Fitting a minibinder to a lysine-rimmed site on an integrase domain

This site posed a mixed chemical problem: a nonpolar patch of alanine, leucine, isoleucine, valine, methionine and tyrosine rings lay among many lysines, so a binder had to suit both greasy and charged surface. The target was a bacterial integrase SAM-like N-terminal domain-containing protein, and the binder was an 82-residue helical miniprotein. All structures and effects described here were computed, not measured by experiment.

Target sequence: MNEQKQLSEVIDLWKIDKKQYVKKSSFSAYTLLIENHLLPNFGNKIAIEEADVQNFVFQKLETGLSHKTIKDILIVLKMILKFGAKNKWLQYTPFDIQFPTEREKHTIEVLTKSDQKK

Starting binder: QRYFRARGIDPDDAVDEAEFAFRRQADREGRYDGFDLTDDEVDELRDLFDEVLAENPDVSYDEMEDLLMERMEEIAEAKAQQ

A model of the two together, with the target as the first chain:
Amino acid sequence: MNEQKQLSEVIDLWKIDKKQYVKKSSFSAYTLLIENHLLPNFGNKIAIEEADVQNFVFQKLETGLSHKTIKDILIVLKMILKFGAKNKWLQYTPFDIQFPTEREKHTIEVLTKSDQKK
Amino acid sequence: QRYFRARGIDPDDAVDEAEFAFRRQADREGRYDGFDLTDDEVDELRDLFDEVLAENPDVSYDEMEDLLMERMEEIAEAKAQQ
Repeated sequence: MNEQKQLSEVIDLWKIDKKQYVKKSSFSAYTLLIENHLLPNFGNKIAIEEADVQNFVFQKLETGLSHKTIKDILIVLKMILKFGAKNKWLQYTPFDIQFPTEREKHTIEVLTKSDQKK
Repeated sequence: QRYFRARGIDPDDAVDEAEFAFRRQADREGRYDGFDLTDDEVDELRDLFDEVLAENPDVSYDEMEDLLMERMEEIAEAKAQQ
């Protein structure tokens, strides 16, 4: 228990590490996704479960975010969680996140994609 | 004052950071919708990191990232042709 940290604390340490060597444009992009999405939803958490991340994805889809943007957010989250787990501040198990369109896409792609735009 | 060398950077971090940069670049260019890396492709990119570093111990991180992204572009092209 004496080494656990909230995600916000892990993020602060992660940013110090990354700022040293990543391009300024990359660091700015990471910071934007952290401030707009990760801190508000997970900043006070000491444990982040797959179900929490799956619910987060559904909520962001409802706000109109693209799959592309959400996948970028998940890459940043993964990097932070791996960093935290490597330092034994939190636990991390790789997530298998479902996108509703990807499930429908597999079923619909058997039929055709052009039928959706008619 | 000093550019950052790739030596000492965790290869797993470098691959993730390059993937993020590649996906954002591809999106700005309208290319490679749905790009993703398999575990084997991630391992290949980690091996590339180590190989480049062994051949060029003083390579900058920026140059390393560009090389990883170039390989990702080759992977993306191959998948687009499947």

In the starting model, binder helix 1 supplied most of the interface. Its F20 sat against target A29, Y30, L33, D72, I75 and V76, while its D13, D16 and E17 formed salt bridges with target lysines and its R23 with target D72. Binder loop residues F4 and I9 joined Y61 of helix 3 around target Y21, and binder E65 and D66 paired with target K23. This design was the first running best.

Mutant 1. The F4L/E17P variant's predicted affinity for the target decreased sharply. Binder F4 had rested on target Q20 and Y21, and binder E17 had formed a salt bridge with target K18 and a hydrogen bond with Y21. The mutant could not be placed reliably on the target. Proline lacks a backbone amide hydrogen and may have disrupted helix 1, though its effect was not separated from that of F4L.

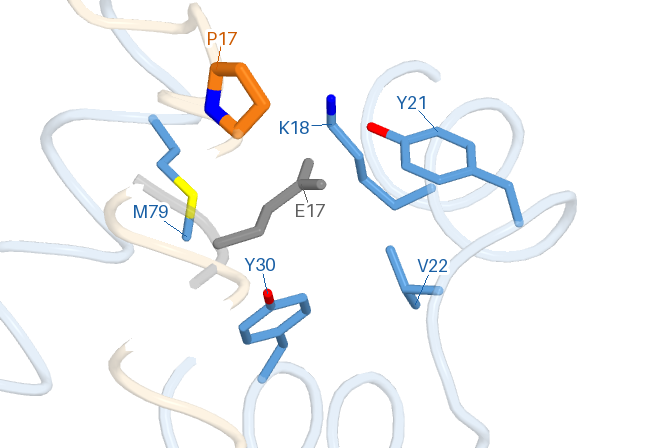
E17P laid onto the earlier design's pose near target K18, Y21 and M79, with the old side chain gray, the new one orange and target residues blue. Throughout, dashed lines are the polar contacts of just the one model drawn; the description keeps to bonds found in a majority of the models.

Mutant 2. For E17H/Q81N, computed affinity was higher than for the running best. Binder H17 gave up glutamate's salt bridge and its hydrogen bond to target Y21, instead lying against target K18, V22, Y30 and M79 and hydrogen bonding to Y30. Binder D12 gained a salt bridge with target K82. Position 81, at the end of binder helix 3, had no lasting contact either way. A compact polar ring suiting this partly nonpolar spot was therefore the likelier explanation, although neither replacement was tested alone. Both were carried forward.

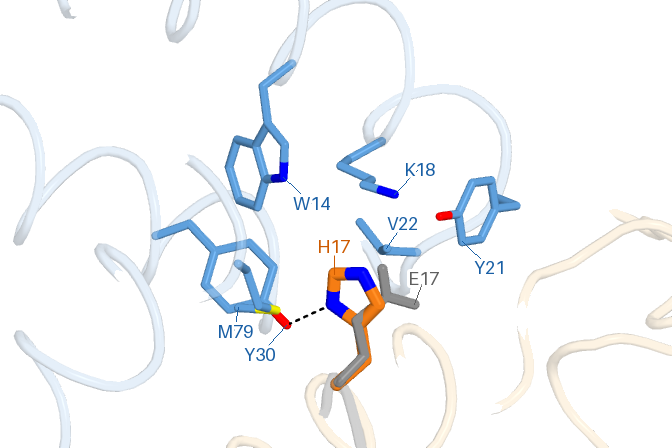
E17H among target W14, K18, Y21, V22, Y30 and M79.

Mutant 3. With F20D/D66P, binding was expected to be far poorer. No dependable pose remained in place of the one where binder F20 covered the nonpolar patch and binder D66 paired with target K23. Burying a carboxylate beside target D72 could have been responsible, as could a proline in binder helix 3. The pair was discarded.

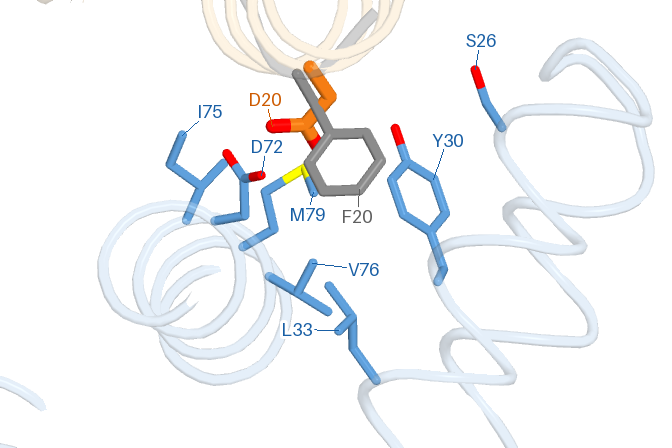
F20D laid onto the earlier design's pose near target Y30, L33, D72, I75 and V76.

Mutant 4. Modelled binding after R2T was on par with that of the running best. Neither arginine nor threonine at this binder loop position made a persistent contact, which probably explained the indifference. Binder R23 no longer sat close to the like charge of target K68, without evident benefit. R2 was retained.

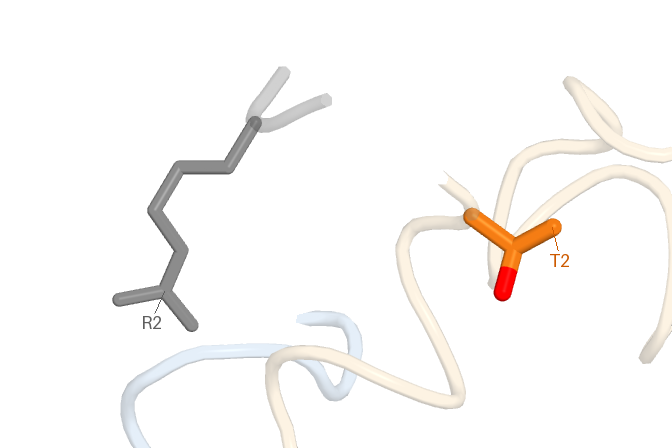
R2T, with the old binder laid onto the new pose and no target residue near enough to draw.

Mutant 5. The F20V variant's predicted affinity decreased. Valine still reached target Y30, D72 and I75 but lost A29, L33 and V76, suggesting that it was too small to cover the patch. Nearby contacts also shifted: binder D27 gained a salt bridge with target K68, while binder D10 and D12 lost theirs with target K86 and K82. F20 stayed.

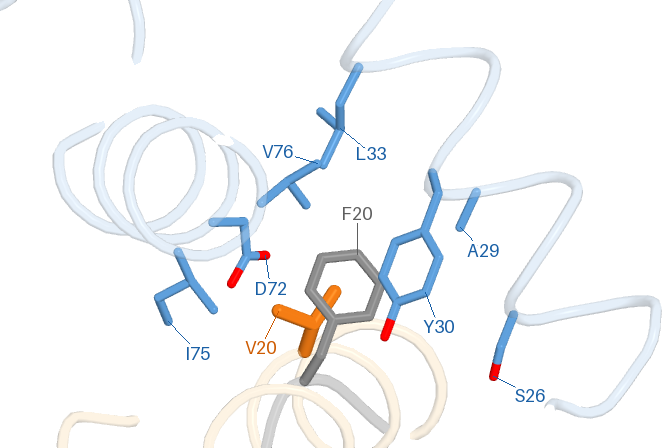
F20V facing target A29, Y30, L33, D72, I75 and V76.

Mutant 6. For H17F, computed affinity was much lower than for the running best. Phenylalanine kept histidine's neighbours and added target W14 and Y21, but could not hydrogen bond to target Y30. Wider contact apparently did not compensate for losing that bond or for accommodating a larger ring, and H17 was kept.

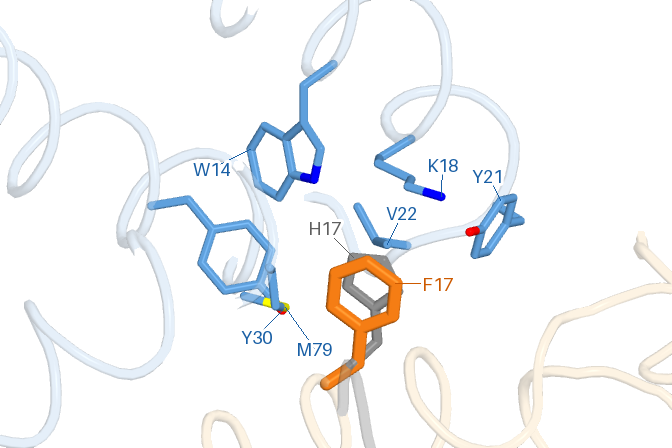
H17F among target W14, K18, Y21, V22, Y30 and M79.

Mutant 7. With H17Y, binding was expected to be far poorer. Tyrosine hydrogen bonded to target K18 and still touched M79, but lost histidine's contacts with V22 and Y30. Binder D13 replaced D12 as a partner of target K82. A polar aromatic group was evidently not enough, perhaps because the hydroxyl projected too far to stand in for a histidine nitrogen. The running best was unchanged.

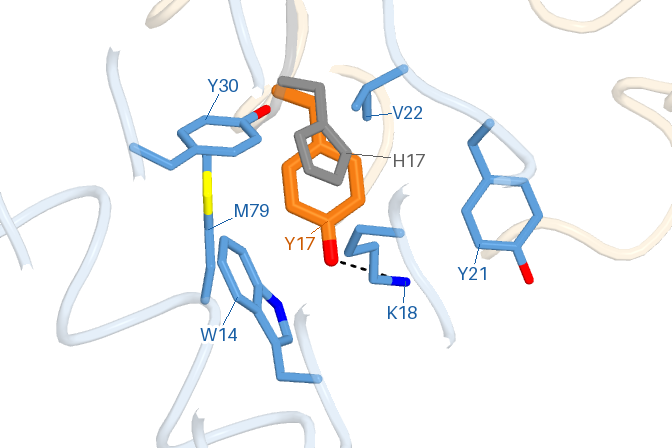
H17Y beside target K18, V22, Y30 and M79.

Mutant 8. Modelled binding after E65L matched that of the running best. Leucine in binder helix 3 abandoned glutamate's salt bridge with target K23, and binder D66 lost its bridge as well, while binder D13 gained a hydrogen bond to target Y21. The K23 pairings seemed to contribute little overall, as is common for salt bridges exposed to water. The replacement was not adopted.

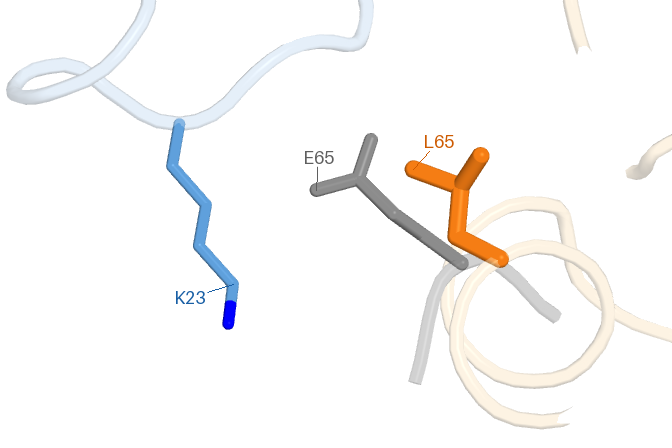
E65L near target K23.

Mutant 9. The D16V/F20Y variant's predicted affinity fell steeply. Binder V16 touched target K78 and M79 but lacked aspartate's salt bridge with K82, and binder D12 and E65 also lost their bridges. Binder Y20 contacted the same residues as phenylalanine had. The lost charge, valine's poor fit to a helix or a hydroxyl in nonpolar surroundings could each have contributed. Neither replacement was kept.

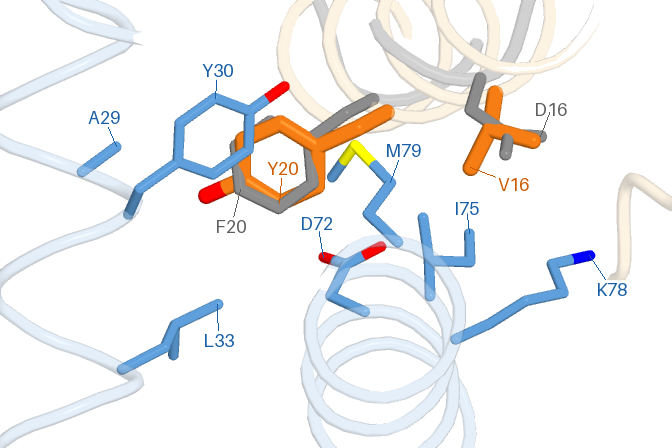
D16V/F20Y against target A29, Y30, L33, D72, I75, K78 and M79.

Mutant 10. For R24S, computed affinity was similar to that of the running best. Arginine in binder helix 1 had leaned on target A29, whereas serine made no stable contact. Elsewhere, binder Y61 reached target V22, and binder R46 approached the like charge of target K82. The contact from position 24 appeared dispensable, but with nothing gained R24 remained.

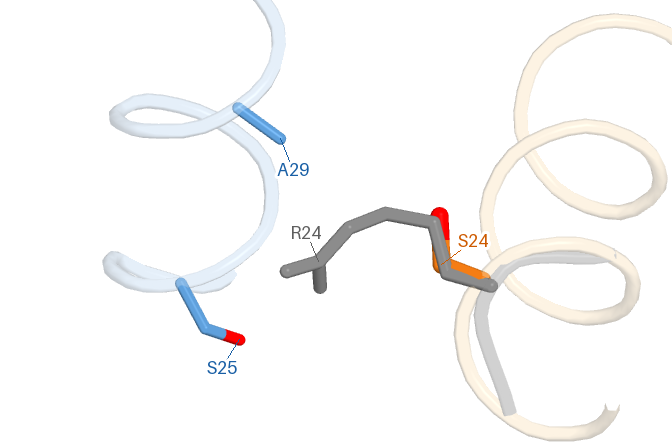
R24S near target S25 and A29.

Mutant 11. With D16P/R24I, binding was expected to be much poorer. Binder P16 still touched target M79 but lost the bridge to K82, and binder I24 did not hold target A29. Binder R23 lost its hydrogen bond to the target K68 backbone, and binder E65 its salt bridge. Because R24S had shed the A29 contact harmlessly, proline in helix 1 was the stronger suspect, though it was not isolated. Both were dropped.

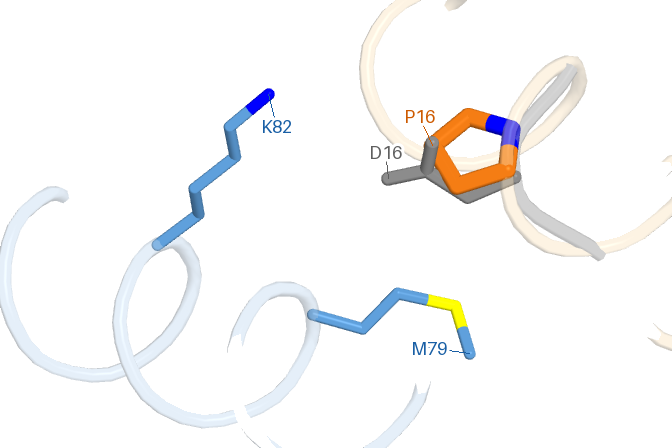
D16P beside target M79 and K82.

Mutant 12. Modelled binding after R2W/E65W was worse than that of the running best. Binder position 2 still had no lasting contact. Binder W65 lay against target K23, whose salt bridges to binder positions 65 and 66 disappeared. E65L had lost those same bridges without penalty, so the contacts did not explain the decline. The pair was set aside.

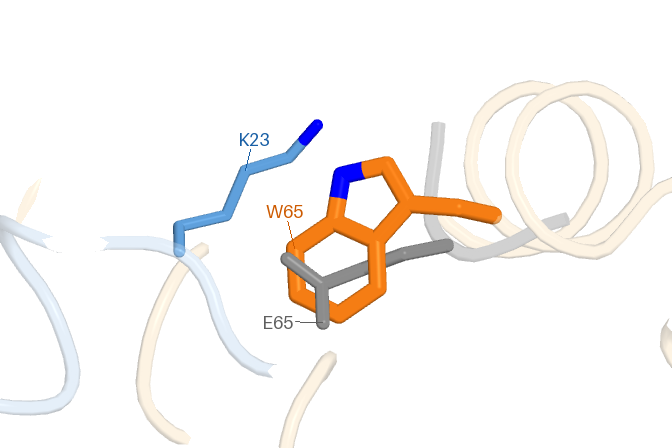
E65W next to target K23.

Mutant 13. The V42K variant's predicted affinity increased. Neither valine nor lysine at this position in binder helix 2 engaged the target steadily, and binder E65 lost its salt bridge with target K23. The contacts did not account for the gain, although an indirect effect on the binder's fold was possible. V42K joined E17H/Q81N in the running best.

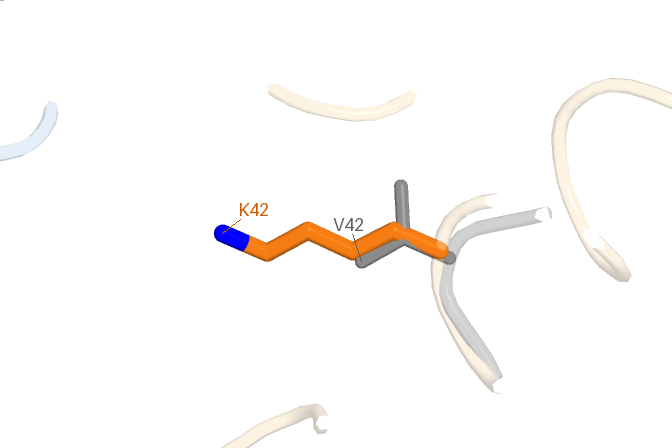
V42K, with no target residue close enough to draw.

Mutant 14. For H17L/E65W, computed affinity was far lower than for the running best. Binder L17 touched target V22 and M79 but lost histidine's contact and hydrogen bond with Y30. Binder W65 rested on target K23, which glutamate had only grazed, and binder D66 lost its bridge there. Losing the Y30 bond fitted the results for H17F and H17Y, but tryptophan may have shared the blame. Neither was retained.

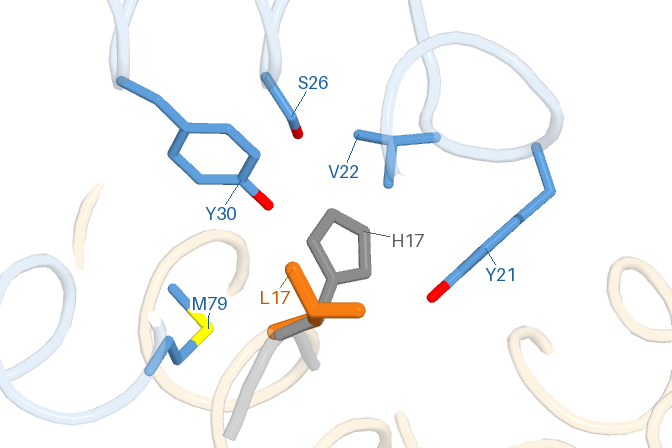
H17L among target Y21, V22, S26, Y30 and M79.

Mutant 15. With E19Y/Y61F, binding was expected to be comparable. Binder position 19 still met target I75, and binder position 61 still met target Y21, while binder D13 came near the like charge of target D17. The preserved contacts suggested that neither the E19 carboxylate nor the Y61 hydroxyl was essential, although opposing effects could have cancelled. The running best stood.

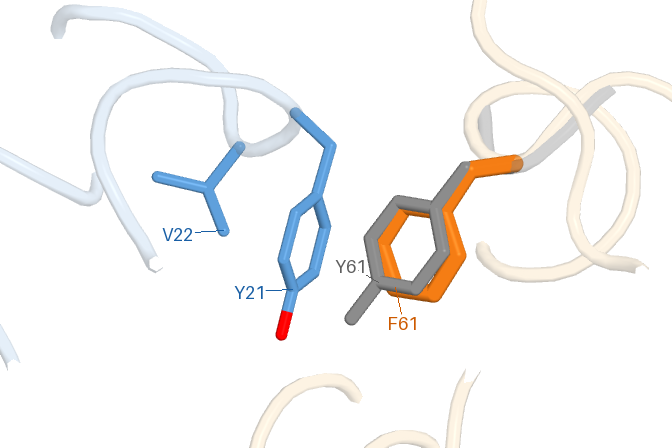
Y61F beside target Y21 and V22.

Mutant 16. Modelled binding after D13R was far worse than that of the running best. Aspartate in binder helix 1 had formed a salt bridge with target K18, whereas arginine lay against target F83. The reversal probably cost both that attraction and some repulsion from the surrounding target lysines. D13 was kept.

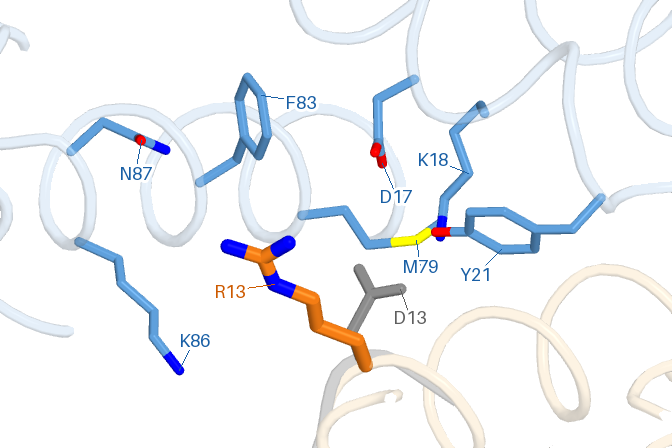
D13R near target D17, K18, Y21, F83 and K86.

Mutant 17. The F20R variant's predicted affinity decreased greatly. Phenylalanine had covered target A29, Y30, L33, I75 and V76, but with arginine no trustworthy arrangement of the complex emerged. This single replacement suggested that the patch tolerated a buried charge poorly, even with target D72 nearby as a possible partner. It was not carried forward.

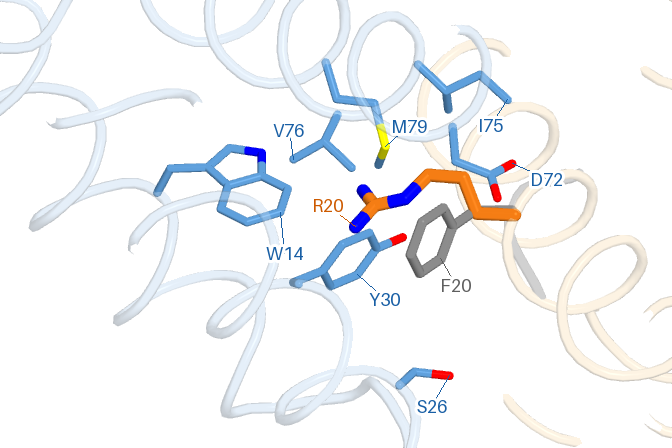
F20R laid onto the earlier design's pose near target Y30, D72, I75, V76 and M79.

The best design overall was mutant 13, which carried E17H/V42K/Q81N. It was predicted to bind better than the starting design, and its interface was modelled with confidence.

Final binder: QRYFRARGIDPDDAVDHAEFAFRRQADREGRYDGFDLTDDEKDELRDLFDEVLAENPDVSYDEMEDLLMERMEEIAEAKANQ

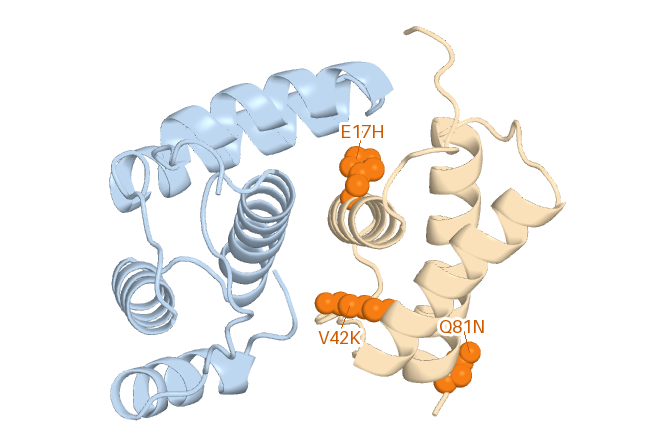
The whole final complex, with the target pale blue, the binder pale orange and the side chains that differ from the start as orange spheres.

The predictions favored an interface carried by binder helix 1, with phenylalanine at position 20 spanning target A29, Y30, L33, I75 and V76, and histidine at position 17 touching target V22 and hydrogen bonding to Y30. Around these they favored acidic side chains facing the target's lysines, most clearly binder D13 against K18. The final model also paired binder D10 with target K86, binder D12 and D16 with target K82, binder D36 with target K71 and binder R23 with target D72, though none of these was tested alone. Lysine was favored at binder position 42 for unclear reasons, while positions 2, 19, 24, 61 and 65 tolerated at least some replacements. The predictions argued against a small or charged residue at 20, replacements at 17 that forfeited the Y30 hydrogen bond, and positive charge at 13. On the weaker evidence of paired replacements, they also disfavored removing the acid at 16 and placing proline within the helices.